An exposed β-strand poses a particular chemical problem: its backbone offers hydrogen bonds that almost any sequence could accept, so a binder must pair with it while also fitting the side chains alongside. On this target, a TonB C-terminal domain-containing protein from Xanthomonadaceae, those side chains mix nonpolar surface with hydroxyl groups and charges.

Target sequence: MAVPIEDLDPVYPQGAALQGMMQLCVAFVVTTEGTVTDIAIDRQGQDCADPDAVTMAPFETAVVAALQRWRYFGAAVYTFPDGIDPDADPRCEGLDVRVDPVPIRLRYVFTFSSERGGRVSRTQASSER

Starting minibinder, 63 residues: QLSVKLDGNFISFLFRLKNGKEEKATVPIDTVDIVRIEYDEERNLLKIYRKNGDVQIIKAIER

Co-folded model of the target and the binder:
């Protein structure tokens, strides 16, 4: 859906006082120009809670710094009028296809682990069951 | 497996990819007169079918 051009993970903050693991949820908007805006960190979600805001601060800084460097291809809504088969045009390049660029809001979860000097991984949105 | 929420002027969706990753996204789009929403797993894209016969696809503008 959204296609990254550059999306390097956050750098694990040097000297952070984390013991074990922490998950940090972030939402952001990919603009029609492919830049990241409206970064929102969720400190209070059940799966993203951290017991100590002071411990979280350097990780939040690392996430914001990374996302500010991210770049995507901009997204669009492609409209195929009645009688035009989208499956016959998989790249959406037909002359009758209307293209409307749109922003997309995305949500990732970053997992920070103190293991082996610090590790970072990400998932896009946690599943709910 | 697709979860979809319609909110007037937005579609929010969550789906699981074959590699175990999940994708959650919110897109500003008119939610009136939508008949059906499909996820095309092979192309990793969403199809929105409208009452007037239009079909919409949301994807990146790649060059």
């Amino acid at each position: 859906m959204a296609v990254p051009i550059e999306d390097l993970d956050p750098v694990y903050p040097q000297g952070a006082a984390l013991q074990g693991m922490m998950q940090l949820c972030v939402a952001f908007v990919v603009t029609t120009e492919g830049t990241v805006t409206d970064i929102a960190i969720d400190r209070q979600g059940q799966d993203c809670a951290d017991p100590d805001a002071v411990t979280m601060a350097p990780f939040e800084t690392a996430v914001v710094a990374a996302l500010q460097r991210w770049r995507y291809f901009g997204a669009a809504v492609y409209t195929f009028p009645d009688g035009i088969d989208p499956d016959a045009d998989p790249r959406c390049e037909g002359l009758d296809v209307r293209v409307d660029p749109v922003p997309i809001r995305l949500r990732y979860v970053f997992t920070f682990s103190s293991e082996r000097g610090g590790r970072v991984s990400r998932t896009q949105a946690s599943s709910e069951r | 497996q697709l979860s979809v929420k319609l909110d007037g002027n937005f579609i929010s969706f969550l789906f699981r990819l074959k590699n175990g990753k999940e994708e959650k996204a919110t897109v500003p789009i008119d939610t009136v007169d939508i008949v059906r929403i499909e996820y095309d797993e092979e192309r990793n894209l969403l199809k929105i079918y409208r009452k007037n016969g239009d079909v919409q696809i949301i994807k990146a503008i790649e060059r």

All structures and binding effects described here are computed, and none has been measured.

In the starting model, the binder's sixth strand and the following loop pair with the target backbone between Gly74 and Phe80. Its third strand lies against target residues Val102 to Arg105. Each step edits the incumbent, meaning the best design so far.

## Step 1: positions 56 and 59

What happens with tyrosine in place of Gln56 and arginine in place of Lys59, both on the binder's sixth strand?

Result: Predicted affinity falls. Tyrosine still rests against the target's Val77 and Thr79 but lacks glutamine's hydrogen bond to Thr79. Arginine keeps the backbone pairing and gains a hydrogen bond to the backbone of target Arg91, while giving up contact with Cys92. Either edit could be responsible, and neither is kept.

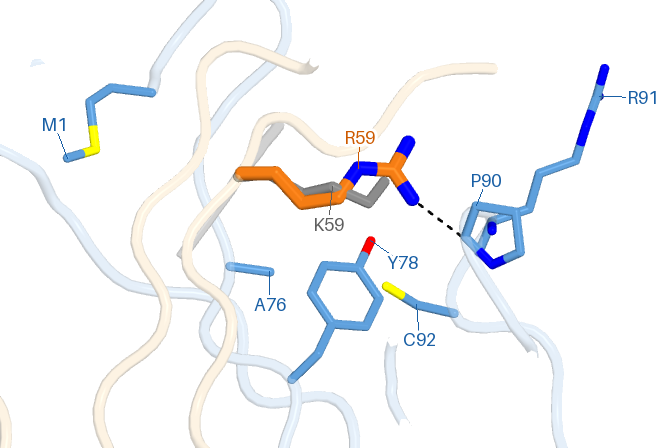
Arginine in place of Lys59 near target Ala76, Tyr78, Arg91 and Cys92, with the old side chain gray, the new one orange and target residues blue. Only one of the repeated predictions is pictured each time, with dashes for its possible hydrogen bonds; the text goes by what most predictions agree on, which may be fewer bonds.

## Step 2: position 15

How does the binder fare with alanine in place of Phe15, on its second strand?

Result: The edit is predicted to be advantageous and is carried forward. Phenylalanine lies against the target's Met1, whereas alanine makes no lasting contact. Losing a contact does not explain the gain, though it suggests that this one is dispensable.

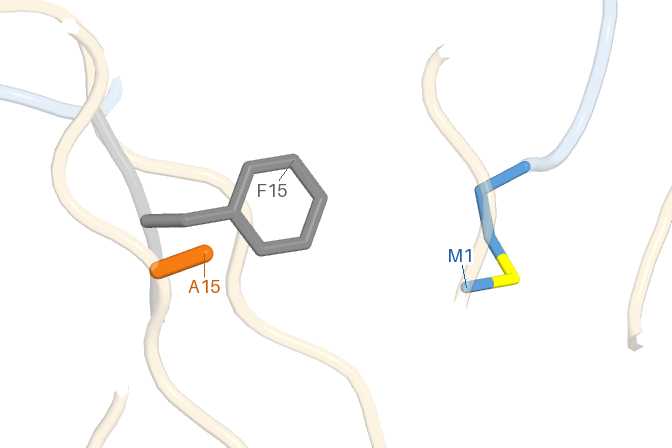
Alanine in place of Phe15, shown with target Met1.

## Step 3: position 63

Does lysine in place of Arg63, at the binder's C-terminus, make a difference?

Result: Predicted affinity is essentially unchanged, so the incumbent stays. Arginine only grazes the target's Phe73, and lysine, also positive, finds no regular partner. There seems to be little interaction to lose.

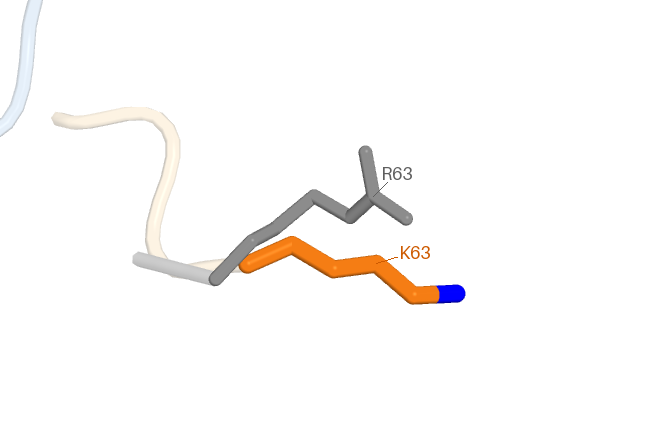
Lysine in place of Arg63, with no target residue near enough to be drawn.

## Step 4: position 61

What follows from lysine in place of Ile61, in the loop after the binder's sixth strand?

Result: This edit is predicted to be severely damaging and is dropped. Isoleucine forms a backbone hydrogen bond with the target's Gly74 and nestles against Ala75 and Ala76. With lysine, the binder cannot be placed reliably, so its new contacts are unknown. A plausible inference is that this nonpolar spot cannot accommodate a long, charged side chain that prefers water.

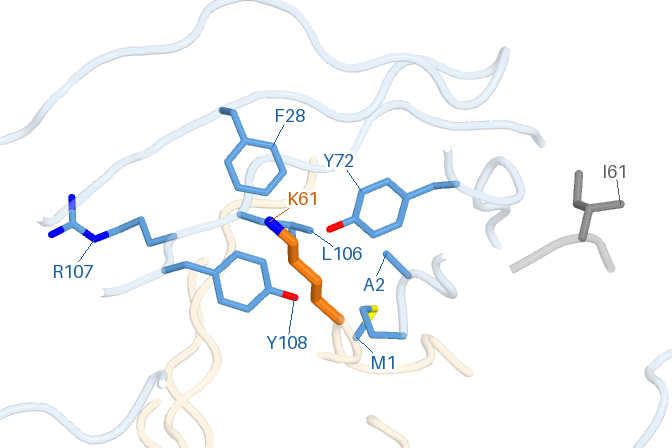
Lysine in place of Ile61, with the variant overlaid on the earlier design's pose near target Met1, Phe28, Tyr72, Leu106 and Tyr108.

## Step 5: position 55

What does isoleucine in place of Val55 do on the binder's sixth strand?

Result: The variant scores level with the incumbent, and valine remains. Both residues pair with the backbone of target Phe80 and touch Pro86. Both are also β-branched, a shape suited to strands, and the extra carbon finds no new partner.

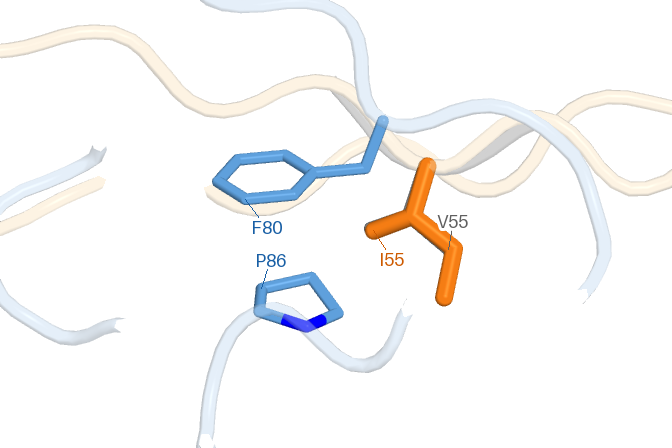
Isoleucine in place of Val55, beside target Phe80 and Pro86.

## Step 6: position 16

Does lysine in place of Arg16, on the binder's second strand, matter?

Result: The swap is predicted to be tolerated but brings no gain and is not adopted. Neither side chain engages the target consistently, and the charge is conserved.

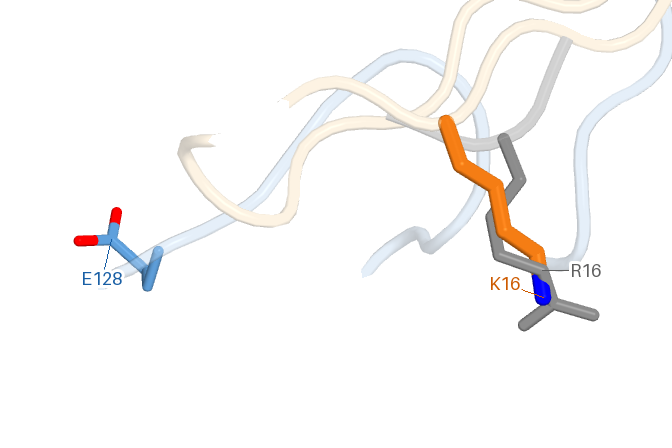
Lysine in place of Arg16, shown with target Glu128.

## Step 7: positions 26 and 56

What is the effect of tyrosine in place of Thr26, on the binder's third strand, together with phenylalanine in place of Gln56?

Result: The pair is expected to reduce affinity sharply and is discarded. Tyrosine preserves the backbone bond to target Arg105 and adds packing against that residue. Phenylalanine covers target Val77 and Thr79 but cannot hydrogen-bond to the threonine, and the binder's Asp54 also loses contact with Thr79. As in step 1, a ring at position 56 removes a polar partner for Thr79, which may be costly, but neither step isolates that edit.

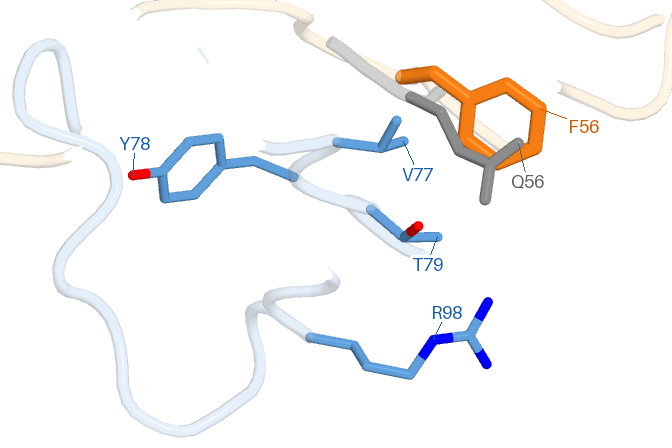
Phenylalanine in place of Gln56, near target Val77, Tyr78, Thr79 and Arg98.

## Step 8: position 60

How does serine in place of Ala60, at the end of the binder's sixth strand, compare?

Result: Predicted affinity holds steady, and alanine stays. Each residue makes a backbone hydrogen bond with the target's Met1 and sits against Val3. The small added hydroxyl appears to fit without contributing anything.

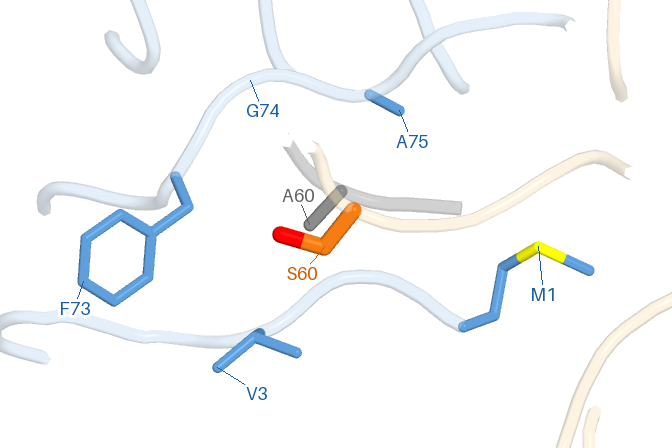
Serine in place of Ala60, among target Met1, Val3, Phe73, Gly74 and Ala75.

## Step 9: position 52

What about serine in place of Asn52, in the loop before the binder's sixth strand?

Result: The design scores about the same, leaving the incumbent in place. Both polar side chains merely brush the target's Asp82, so shortening this one changes little at the interface.

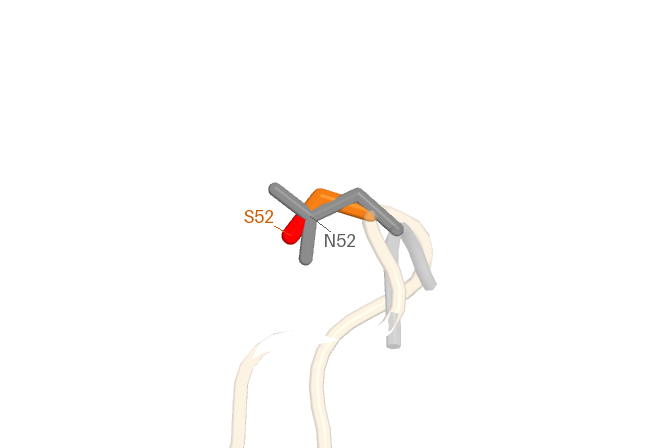
Serine in place of Asn52, with no target residue close enough to appear.

## Step 10: position 54

What comes of serine in place of Asp54, early in the binder's sixth strand?

Result: The edit is predicted to be tolerated, though it is not kept. Aspartate leans on the target's Thr79, while serine only skims the stretch from Thr79 to Asp82. Neither that packing nor the negative charge seems essential.

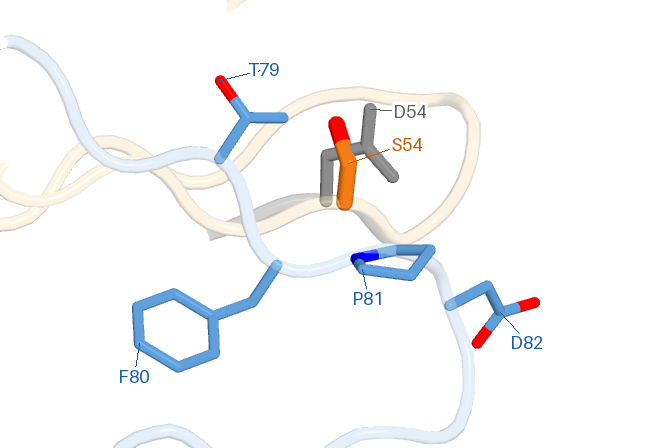
Serine in place of Asp54, alongside target Thr79, Phe80, Pro81 and Asp82.

## Step 11: positions 24 and 55

How does the binder respond to arginine in place of Lys24, on its third strand, and alanine in place of Val55?

Result: No appreciable change in affinity is expected, and neither edit is retained. Lysine sits near the target's Arg107, where like charges may repel, and arginine makes only glancing contacts nearby. Alanine preserves both the backbone bond to target Phe80 and the contact with Pro86. Together with step 5, this suggests that side-chain size matters little at position 55, although the paired edits could offset each other.

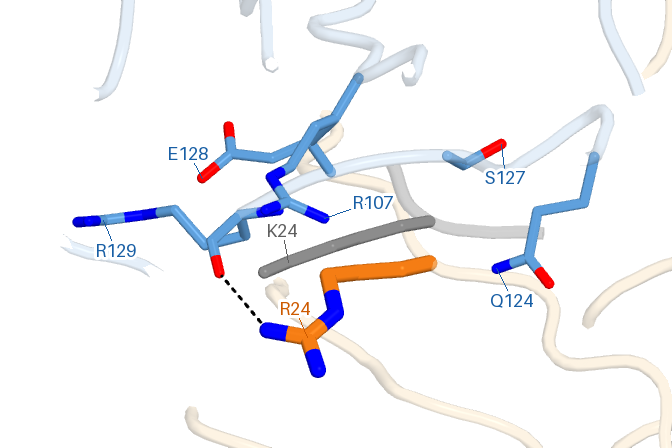
Arginine in place of Lys24, shown with target Arg107, Gln124, Glu128 and Arg129.

## Step 12: positions 43 and 56

What happens with glutamine in place of Arg43, in a binder loop, and threonine in place of Gln56?

Result: The variant scores far below the incumbent and is set aside. Arginine's salt bridge to the target's Asp87 becomes a hydrogen bond from a neutral side chain. Threonine still touches target Val77 and hydrogen-bonds to Thr79, but no longer packs against the latter. The binder's Lys59 also loses contact with target Cys92. The missing charge pair is a reasonable suspect, but its effect cannot be separated from that of threonine.

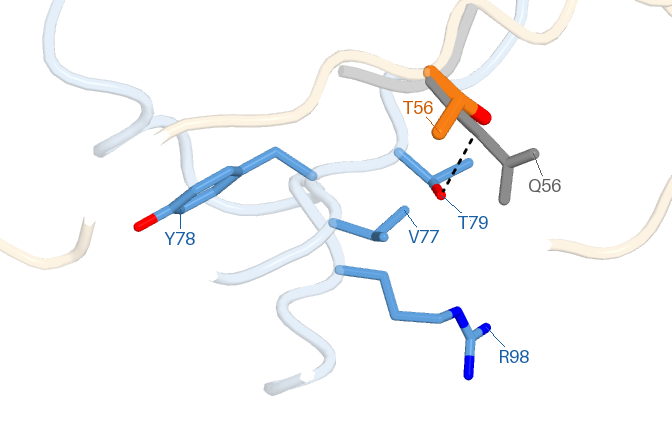
Threonine in place of Gln56, near target Val77, Tyr78, Thr79 and Arg98.

## Step 13: positions 15 and 63

What do tyrosine in place of Ala15 and glutamine in place of Arg63 do to the binder?

Result: Predicted affinity rises, and both edits enter the incumbent. Where alanine had no partner, tyrosine lies against the target's Met1 and hydrogen-bonds to its backbone, a bond the original phenylalanine lacked. Glutamine exchanges a faint contact with target Phe73 for equally faint ones with Val3 and Arg91.

Elsewhere, the binder's Glu23 and Asn44 gain hydrogen bonds to the Met1 backbone, and its Val27 gains contact with target Val102. Better polar pairing around Met1 could explain why tyrosine suits a position where phenylalanine was dispensable, but neither edit is tested alone.

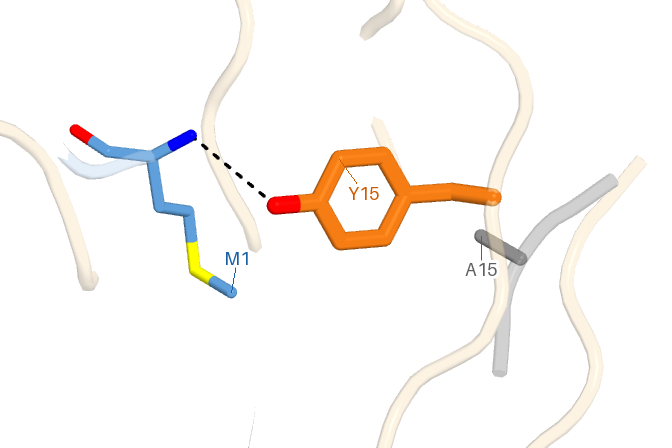
Tyrosine in place of Ala15, shown with target Met1.

## Step 14: position 56

How does the binder fare with asparagine in place of Gln56?

Result: This edit is expected to enhance affinity and is carried forward. Asparagine offers the same amide on a side chain one carbon shorter. It keeps the contact with target Val77 and the hydrogen bond to Thr79, while shedding the packing against Thr79. The shorter amide may make that bond with less loss of flexibility. Threonine makes the same contacts in step 12, so these alone do not guarantee a favorable prediction.

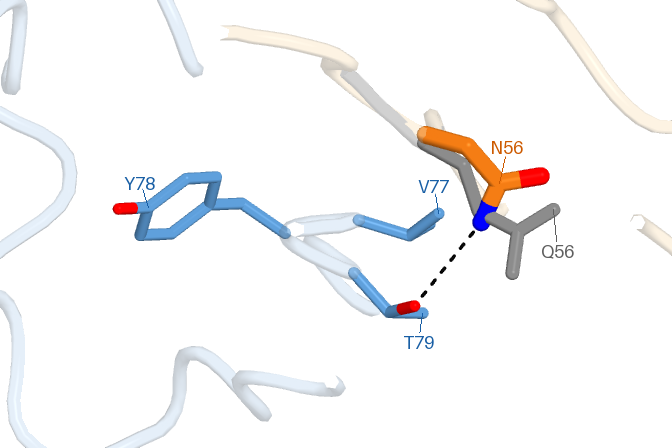
Asparagine in place of Gln56, beside target Val77, Tyr78 and Thr79.

## Step 15: position 44

Does aspartate in place of Asn44, on the binder's fifth strand, alter the picture?

Result: It scores on a par with the incumbent, which keeps asparagine. Aspartate maintains the hydrogen bond to the backbone of target Met1 and adds packing there, while the binder's Tyr15 loses its own packing against Met1. The gain and loss may cancel.

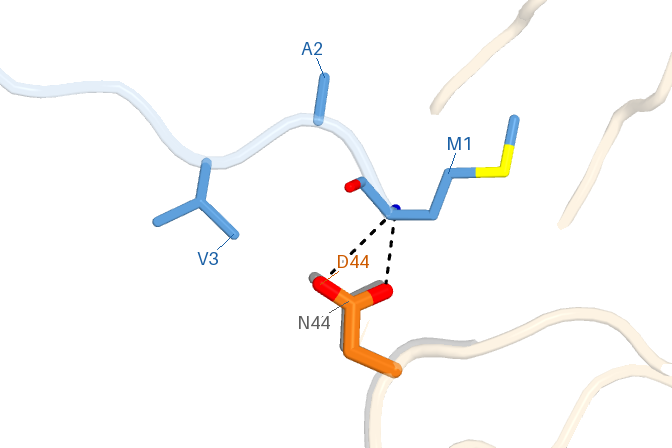
Aspartate in place of Asn44, near target Met1, Ala2 and Val3.

## Step 16: position 54

What is the effect of glutamate in place of the binder's Asp54?

Result: Predicted affinity hardly moves, and aspartate stays. The longer acid still rests on target Thr79 but lacks the hydrogen bond that aspartate now makes to the backbone of Asp82. As with serine in step 10, the position appears permissive.

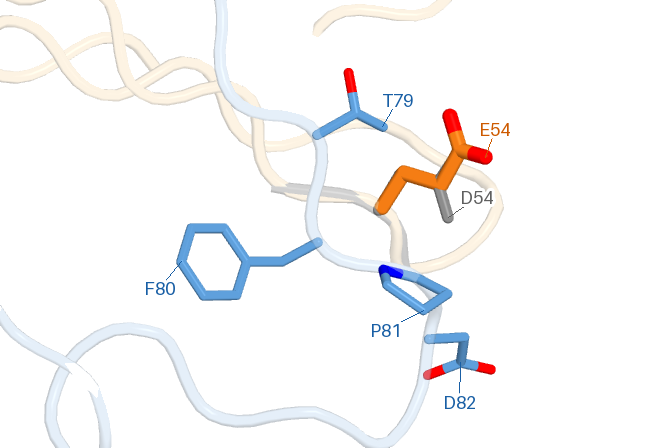
Glutamate in place of Asp54, alongside target Thr79, Phe80, Pro81 and Asp82.

## Step 17: position 60

What follows from tyrosine in place of the binder's Ala60?

Result: The edit is predicted to be damaging and is not kept. Tyrosine retains alanine's contact with target Val3 and also reaches Phe73. However, the binder's Val27 loses contact with target Val102, and its Arg43 loses both packing and a hydrogen bond at target Pro90. Since serine is tolerated here, the bulky ring may be shifting the binder at the expense of contacts elsewhere.

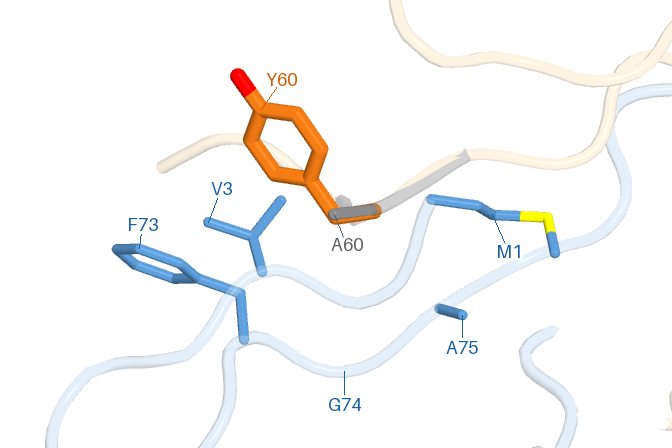
Tyrosine in place of Ala60, among target Met1, Val3, Phe73, Gly74 and Ala75.

## What the predictions favor

The best design overall comes from step 14. It has tyrosine in place of Phe15, asparagine in place of Gln56 and glutamine in place of Arg63. It scores far above the start, and its interface is modelled with confidence.

Final sequence: QLSVKLDGNFISFLYRLKNGKEEKATVPIDTVDIVRIEYDEERNLLKIYRKNGDVNIIKAIEQ

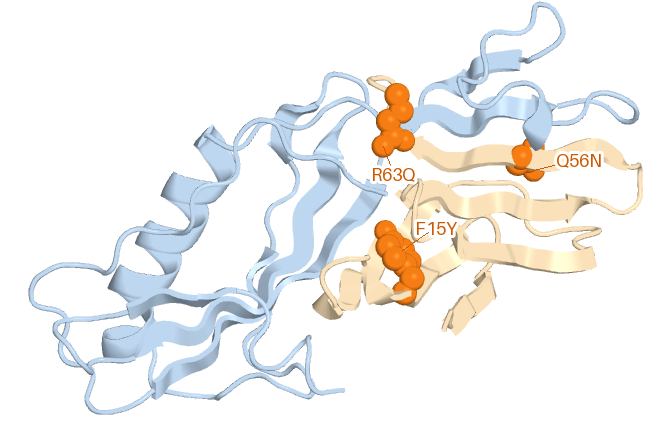
The whole final complex, with the target pale blue, the binder pale orange and side chains that differ from the start as orange spheres.

The predictions favor a binder built on backbone pairing: its Val55, Ile57, Lys59 and Ile61 bond to target Phe80, Tyr78, Ala76 and Gly74 respectively, and its Thr26 to target Arg105. On that framework, they favor nonpolar isoleucine at position 61, a short amide at 56 that can hydrogen-bond to target Thr79, and a small residue at 60. Tyrosine at 15, bonding to target Met1, and arginine at 43, near target Asp87 and Pro90, also appear favorable, although that evidence comes from paired edits.

Binder positions 16, 44, 52, 54 and 55 accept the modest changes tried. The predictions argue against lysine at 61, a bulky ring at 60 and phenylalanine at 15 and, less certainly, against aromatic residues at 56 or removing the positive charge at 43.